Engineer: The target is 2-epi-5-epi-valiolone epimerase from Actinomyces sp. Its sequence is: MTGRGIPGAVAVHHVAYTVPDLDQAVEFFTEVIGAELAYTLVQDAAGDWMTRKLDVDATATARIAMLRLGPVTNLELFEYAAPDQRRQLPRNSDWGGHHLAIHVADVDAAAEYLRAQPGVRVLGDPETITDGPIAGDRWVYFATPWGMQLELINLPAGAPFEQQTEVRLYQPEGSWSDHRGAS

The starting design is an 83-residue minibinder: QDLSNKSVEELDEVIRRIAEEAERFAAENPDDPDVQRLLRILRQYENARGAYDANGGSQSDYFQLYLLARMAMRILERLRARQ

Backbone model:
Amino acid sequence: MTGRGIPGAVAVHHVAYTVPDLDQAVEFFTEVIGAELAYTLVQDAAGDWMTRKLDVDATATARIAMLRLGPVTNLELFEYAAPDQRRQLPRNSDWGGHHLAIHVADVDAAAEYLRAQPGVRVLGDPETITDGPIAGDRWVYFATPWGMQLELINLPAGAPFEQQTEVRLYQPEGSWSDHRGAS
Amino acid sequence: QDLSNKSVEELDEVIRRIAEEAERFAAENPDDPDVQRLLRILRQYENARGAYDANGGSQSDYFQLYLLARMAMRILERLRARQ
């Protein structure tokens, strides 16, 4: 065995987020974003298991939903009930600041669609980066009704950074819904 | 249309009623993406209902049924609003 990295890794399986209201979040991701529910779990407190395994208060409980999110990944949503739970999502500049970026063919059309959705906040107008390593990137952030940060992006192959390195960003090839026949 | 606190039997009845309306929408507009999605969710519910019984009615299996029913109801409401 040589090299670096996690032995046997094949792919990022999912991203996960803690949300204030799982019913609301599942509805948003399935109705607005186009995710699909795969399975759910309910996790009760069990001795010190929640602390040892999840780094939360031992009395915490969770409801969990795993969603298929487009052709290449999954989204895991948690709603915890825990004492001393912080109920303010981070701003993008806070430690733990976050976003999930969705690659779309037409950022302007997608942003218009999102502006029409109840409680969604699109942060300014889409912008195209004009110079530097990602010149050509068109992007805009948006927030879910509960404040979770996301992004619309279109960064085509051939960006200027490719002249400096052999590293290429992943470029999806399927349609958003290609996963339904494969599971 | 509040599905919280419903028993599995009550969820089954909600799903049965949704399935009846889904048949009407499918007869009128079978290629509607919402109709097709609703039909898929109803099939998922049927499969999850079998798993619920096979696993002795676990909390996780119940939660699956609850979310599927909620998703089905939401789509039905959207279809109704377009009539």

Where does it sit?

Analyst: Its third helix lies across an acidic target helix, which carries Asp23, Glu27 and Glu31, and neighbouring strands, which carry Leu37 through Val42 and Arg63. All structures and outcomes here are computed predictions, with nothing measured in a lab.

Engineer: I'll call the best design so far the parent. Claim: the Q64M mutant is predicted to bind better than the parent. Agree or disagree?

Analyst: Agree, and it becomes the parent. Binder Gln64, in helix 3, hydrogen bonds to target Thr40 and the backbone of Ala38. Methionine keeps a hydrogen bond to Thr40 through its own backbone and trades the rest for packing against target Leu37 and Tyr39. That hydrophobic contact plausibly explains the gain.

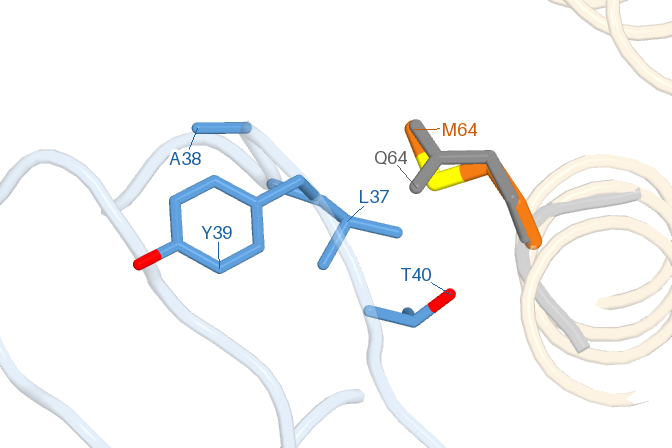
Q64M beside target Leu37, Ala38, Tyr39 and Thr40, with the old side chain gray, the new one orange and target residues blue. Dashes in these pictures mark polar contacts in a single prediction; only those that persist from model to model count as bonds in the text.

Engineer: True or false: with D2N and S4Q, predicted binding falls below the parent's.

Analyst: False; it is predicted to bind about as well, so the parent stays. Both positions lie in a binder loop with no lasting target contact. Asn2 still has none, and Gln4 only grazes target Asp23.

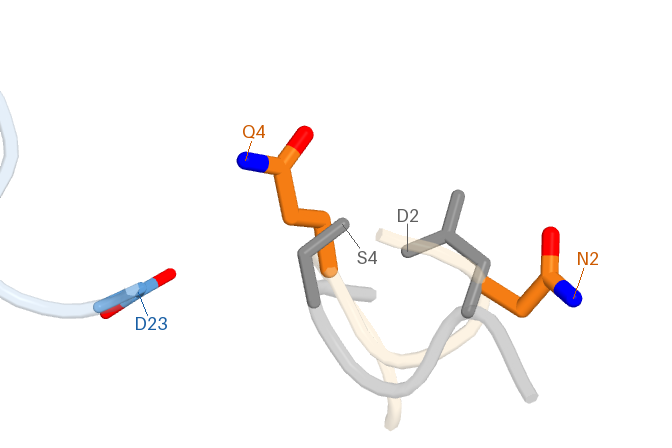
D2N and S4Q, shown with target Asp23.

Engineer: Does the M71Q mutant hold the target more tightly?

Analyst: Seemingly not; its predicted grip stays similar, and Met71 is retained. This helix 3 methionine rests against target Thr30 and Leu37. Glutamine keeps only the Thr30 contact, while binder Leu67 picks up target Val26 and binder Arg70 stops packing against target Asp23. The changes may roughly cancel.

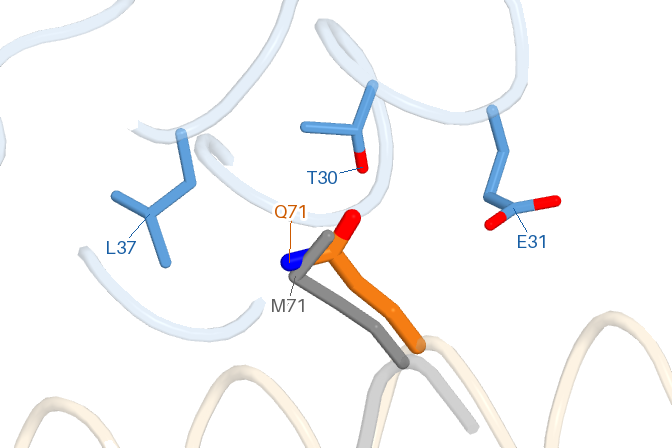
M71Q with target Thr30, Glu31 and Leu37.

Engineer: Would R43E tighten or loosen the grip?

Analyst: Loosen it slightly, by prediction, so it is dropped. Neither side chain at this helix 2 position steadily touches the target. Elsewhere, binder Phe63, Arg70 and Arg74 lose packing against target Val42, Asp23 and Glu27, respectively. Extra negative charge may suit an acidic site poorly, but no direct contact explains the result.

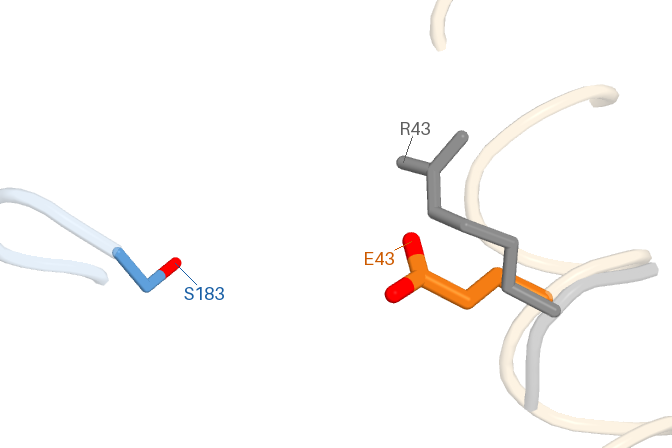
R43E with target Ser183.

Engineer: Does the I75N mutant bind more tightly or more loosely than the parent?

Analyst: Neither; it is expected to bind about as well and isn't kept. Binder Ile75 in helix 3 just brushes target Glu31, whereas asparagine hydrogen bonds to it. However, binder Arg70 and Met71 lose packing against target Asp23 and Thr30, which may offset the new bond.

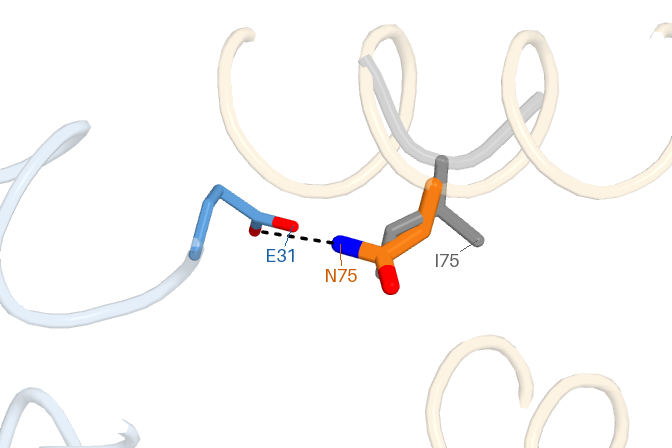
I75N with target Glu31.

Engineer: Claim: R40H with Y66H makes a better binder than the parent. Agree or disagree?

Analyst: Disagree; predicted binding is far worse, and both are discarded. In the parent, Tyr66 of helix 3 packs against target Asp23 and hydrogen bonds to it, while Arg40 of helix 2 sits near the like-charged target Arg180. The mutant can't be placed reliably on the target, so its contacts are unknown. Histidine may be too short to do tyrosine's job, but the mutations' effects can't be separated.

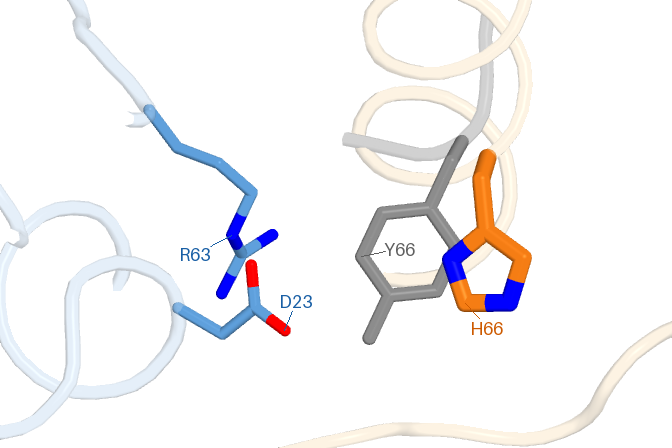
Y66H with target Asp23 and Arg63.

Engineer: True or false: with F63M and R74E, the binder no longer binds as well as the parent.

Analyst: True, it is predicted to bind less well, so the parent stands. Both are in helix 3. Binder Phe63 nestles against target Leu22, Thr40, Val42 and Arg63; methionine keeps those contacts and adds Leu41. Binder Arg74 forms a salt bridge with target Glu27, whereas glutamate puts a like charge beside it and leans on target Glu31. The charge reversal is the likelier cause, though it isn't tested alone.

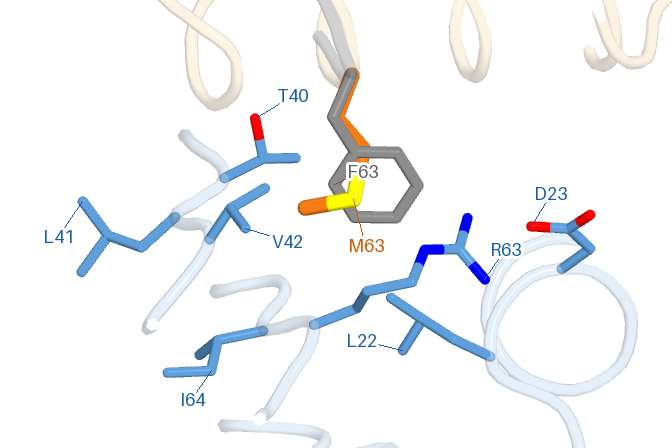
F63M with target Leu22, Thr40, Leu41, Val42 and Arg63.

Engineer: Does the mutant with Q59L and F63W hold on more tightly?

Analyst: Seemingly not; its modelled grip loosens, and neither is kept. At binder position 59 in helix 3, leucine preserves glutamine's packing against target Val42 but loses the hydrogen bond to Asp44. Of phenylalanine's partners, binder Trp63 retains only target Arg63. Its larger ring may fit poorly, although either mutation could be responsible.

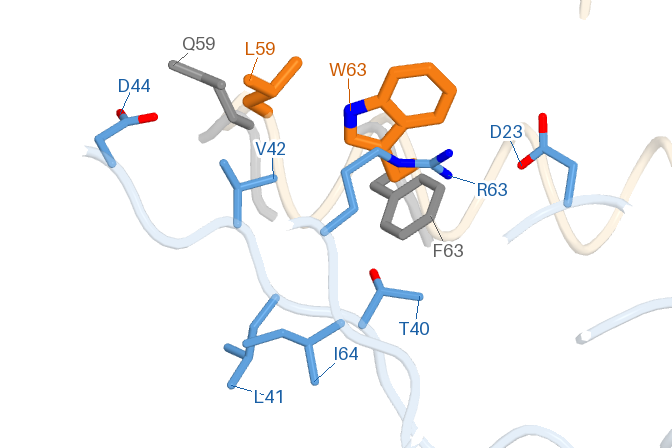
Q59L and F63W with target Thr40, Val42, Asp44 and Arg63.

Engineer: Would F63Q tighten or loosen the predicted grip?

Analyst: Neither, likely, so the parent is unchanged. Glutamine loses target Leu22 but still lies against Thr40, Val42 and Arg63. It also hydrogen bonds to target Thr40 and Arg63 and to the backbone of Leu41 and Ile64. This patch seems partly polar, letting hydrogen bonds make up for the missing ring.

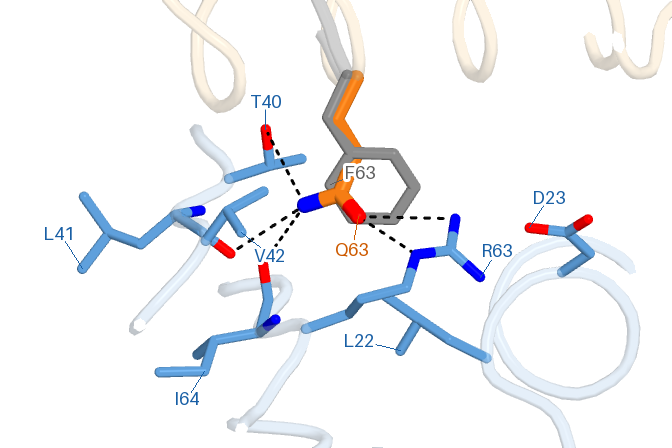
F63Q with target Leu22, Thr40, Leu41, Val42, Arg63 and Ile64.

Engineer: Tell me whether the R40Y mutant binds more tightly or more loosely than the parent.

Analyst: More loosely in the prediction, so binder Arg40 stays. Tyrosine removes the positive charge near target Arg180 but scarcely reaches target Glu36. Binder Gln44 also loses its hydrogen bond to the backbone of target Leu37, and binder Met71 its packing against that residue. These losses may outweigh any relief from repulsion.

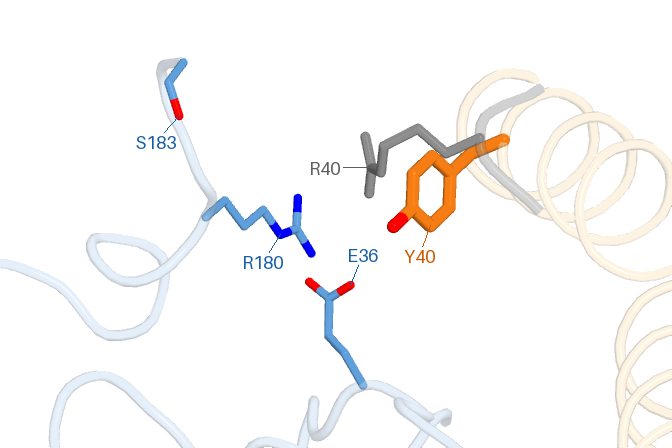
R40Y with target Glu36, Arg180 and Ser183.

Engineer: Claim: D12A with F63L binds better than the parent. Agree or disagree?

Analyst: Agree, it is predicted to bind far better and becomes the parent. Binder position 12, in helix 1, has no stable target contact before or after. Binder Leu63 gives up target Leu22 but keeps Thr40, Val42 and Arg63, while binder Leu68 gains packing against target Leu37, and binder Arg40 against target Arg180. A compact, branched hydrophobic side chain may let helix 3 settle better, though this pair alone can't assign the credit.

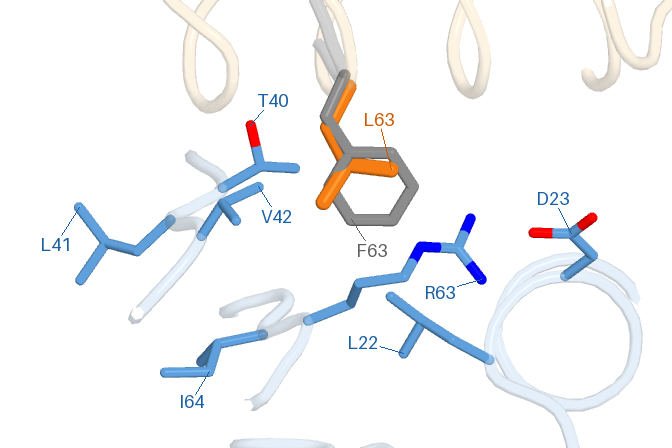
F63L with target Leu22, Thr40, Val42 and Arg63.

Engineer: True or false: with R37H and R70Y, binding no longer matches the parent's.

Analyst: True, predicted binding weakens, and both arginines stay. Binder Arg37 in helix 2 forms a salt bridge with target Glu31 and a hydrogen bond to the Thr30 backbone; histidine only hydrogen bonds to Glu31. Binder Arg70 in helix 3 touches target Asp23 and pairs with Glu27; tyrosine packs against both but has no charge to offer. Losing salt bridges to the acidic helix probably matters, though each mutation's share is unknown.

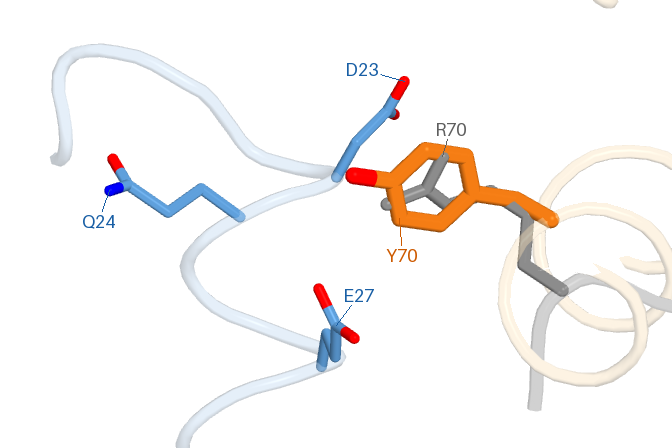
R70Y with target Asp23, Gln24 and Glu27.

Engineer: Does the mutant with A12D and M64Q hold the target more tightly?

Analyst: Seemingly not; its computed grip stays similar, so the parent keeps Ala12 and Met64. Position 12 still makes no lasting contact. Binder Gln64 regains its hydrogen bonds to target Ala38 and Thr40 in place of methionine's packing against Leu37, Tyr39 and Thr40. This mutant is simply the starting design plus F63L, which suggests that Leu63 supplies most of the gain so far and that Met64 matters less once it is present.

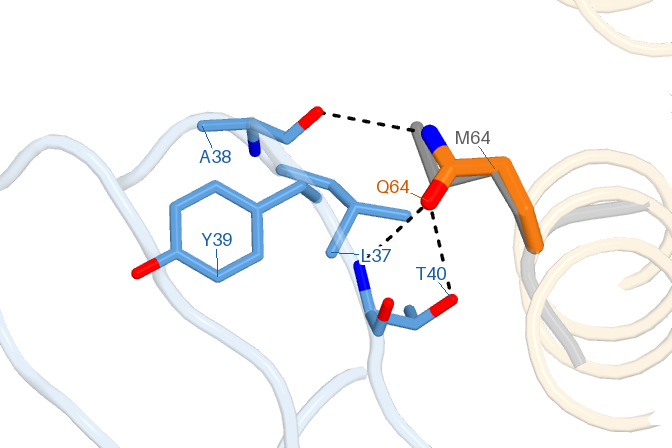
M64Q with target Leu37, Ala38, Tyr39 and Thr40.

Engineer: Would R74K tighten or loosen the grip?

Analyst: Tighten it, by prediction, and this mutant becomes the parent. Like arginine, binder Lys74 lies against target Glu27 and Glu31 and forms a salt bridge with Glu27. Elsewhere, binder Arg40 stops packing against target Arg180. Lysine's smaller charged tip may suit the spot, but the contacts don't clearly explain the gain.

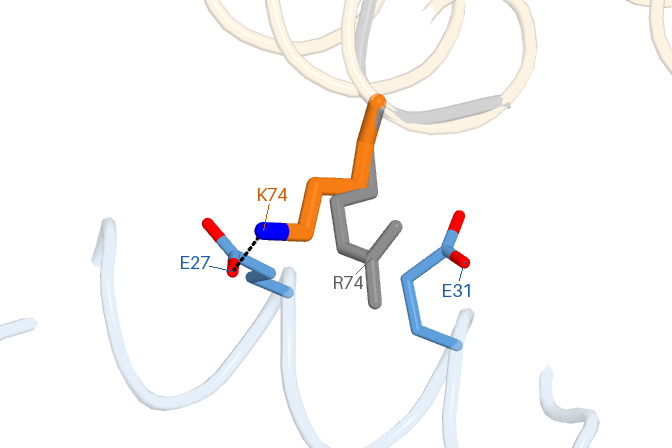
R74K with target Glu27 and Glu31.

Engineer: With Q59A and M73V, is binding tighter or looser than the parent's?

Analyst: Neither; it is predicted to be about the same, and the pair isn't carried forward. Binder Ala59 still touches target Val42 but loses the hydrogen bond to Asp44, so that bond appears dispensable. Binder position 73, also in helix 3, has no steady partner on the target as either methionine or valine.

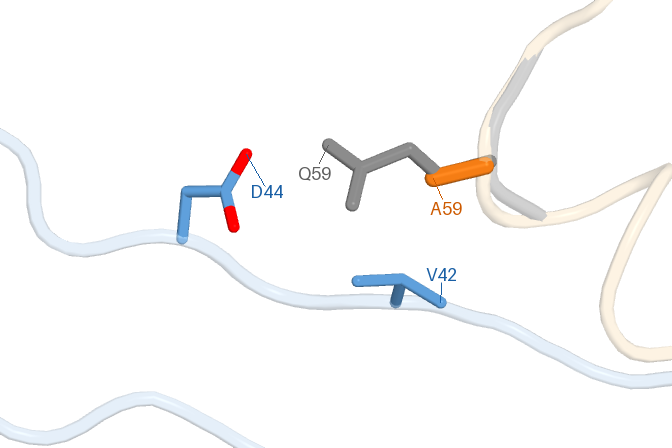
Q59A with target Val42 and Asp44.

Engineer: Claim: the L67H mutant is a better binder than the parent. Agree or disagree?

Analyst: Disagree; it is predicted to bind worse, so Leu67 stays. This helix 3 leucine rests on target Leu37, whereas histidine meets target Leu22, Asp23 and Val26 instead. Binder Leu68 also loses target Leu37, and binder Met64 its packing against target Thr40. The polar ring seems to unsettle the hydrophobic cluster, and new contacts from binder Arg40 to target Ala182 and Ser183 apparently don't compensate.

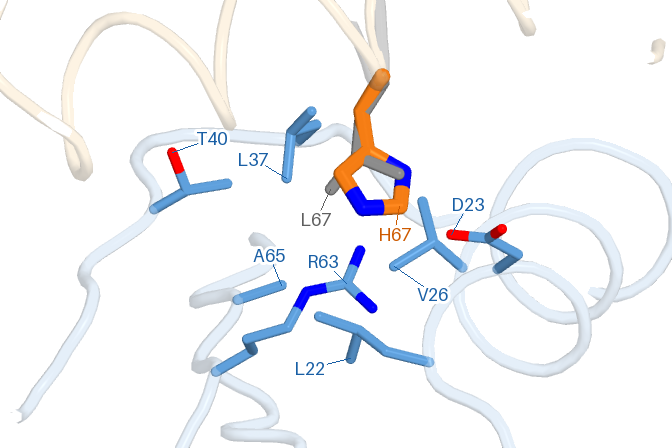
L67H with target Leu22, Asp23, Val26 and Leu37.

Engineer: Which design is best overall?

Analyst: The one carrying D12A, F63L, Q64M and R74K. It is predicted to bind far better than the start, with a confidently modelled interface. Its sequence is: QDLSNKSVEELAEVIRRIAEEAERFAAENPDDPDVQRLLRILRQYENARGAYDANGGSQSDYLMLYLLARMAMKILERLRARQ

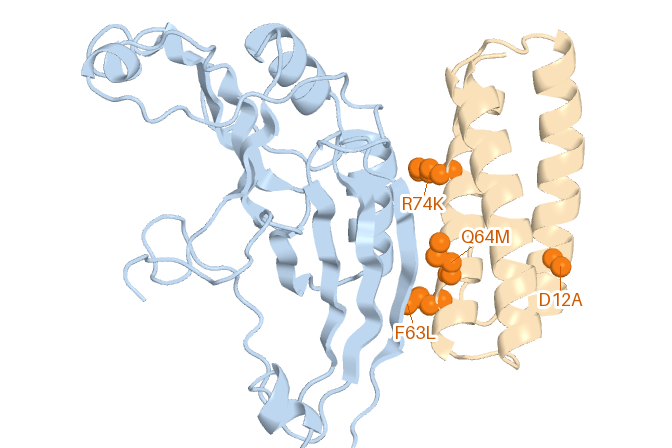
The whole final complex, with the target pale blue, the binder pale orange and the side chains that differ from the start as orange spheres.

Engineer: What does this target want from a binder?

Analyst: The predictions favor a helix that presents hydrophobic side chains to the target's strands and positive charges to its acidic helix.

Over the strands, the clearest preference is leucine at binder position 63, against target Thr40, Val42 and Arg63; glutamine there only matches phenylalanine. Binder Met64, Leu67, Leu68 and Met71 gather around target Leu37, although glutamine is tolerated at 71 and, alongside Leu63, at 64. Binder Ser60 and Gln44 add hydrogen bonds to that strand, but their importance is untested.

Along the acidic helix, the predictions favor lysine over arginine at binder position 74, paired with target Glu27. The best design also keeps binder Arg70 on target Glu27, binder Arg37 and Arg78 on target Glu31, and binder Tyr66 on target Asp23.

They disfavor histidine at binder position 67, tyrosine at 40 and, slightly, glutamate at 43. Tryptophan at 63, glutamate at 74, histidine at 66 and replacing Arg37 or Arg70 also look best avoided, though each appears only alongside another mutation.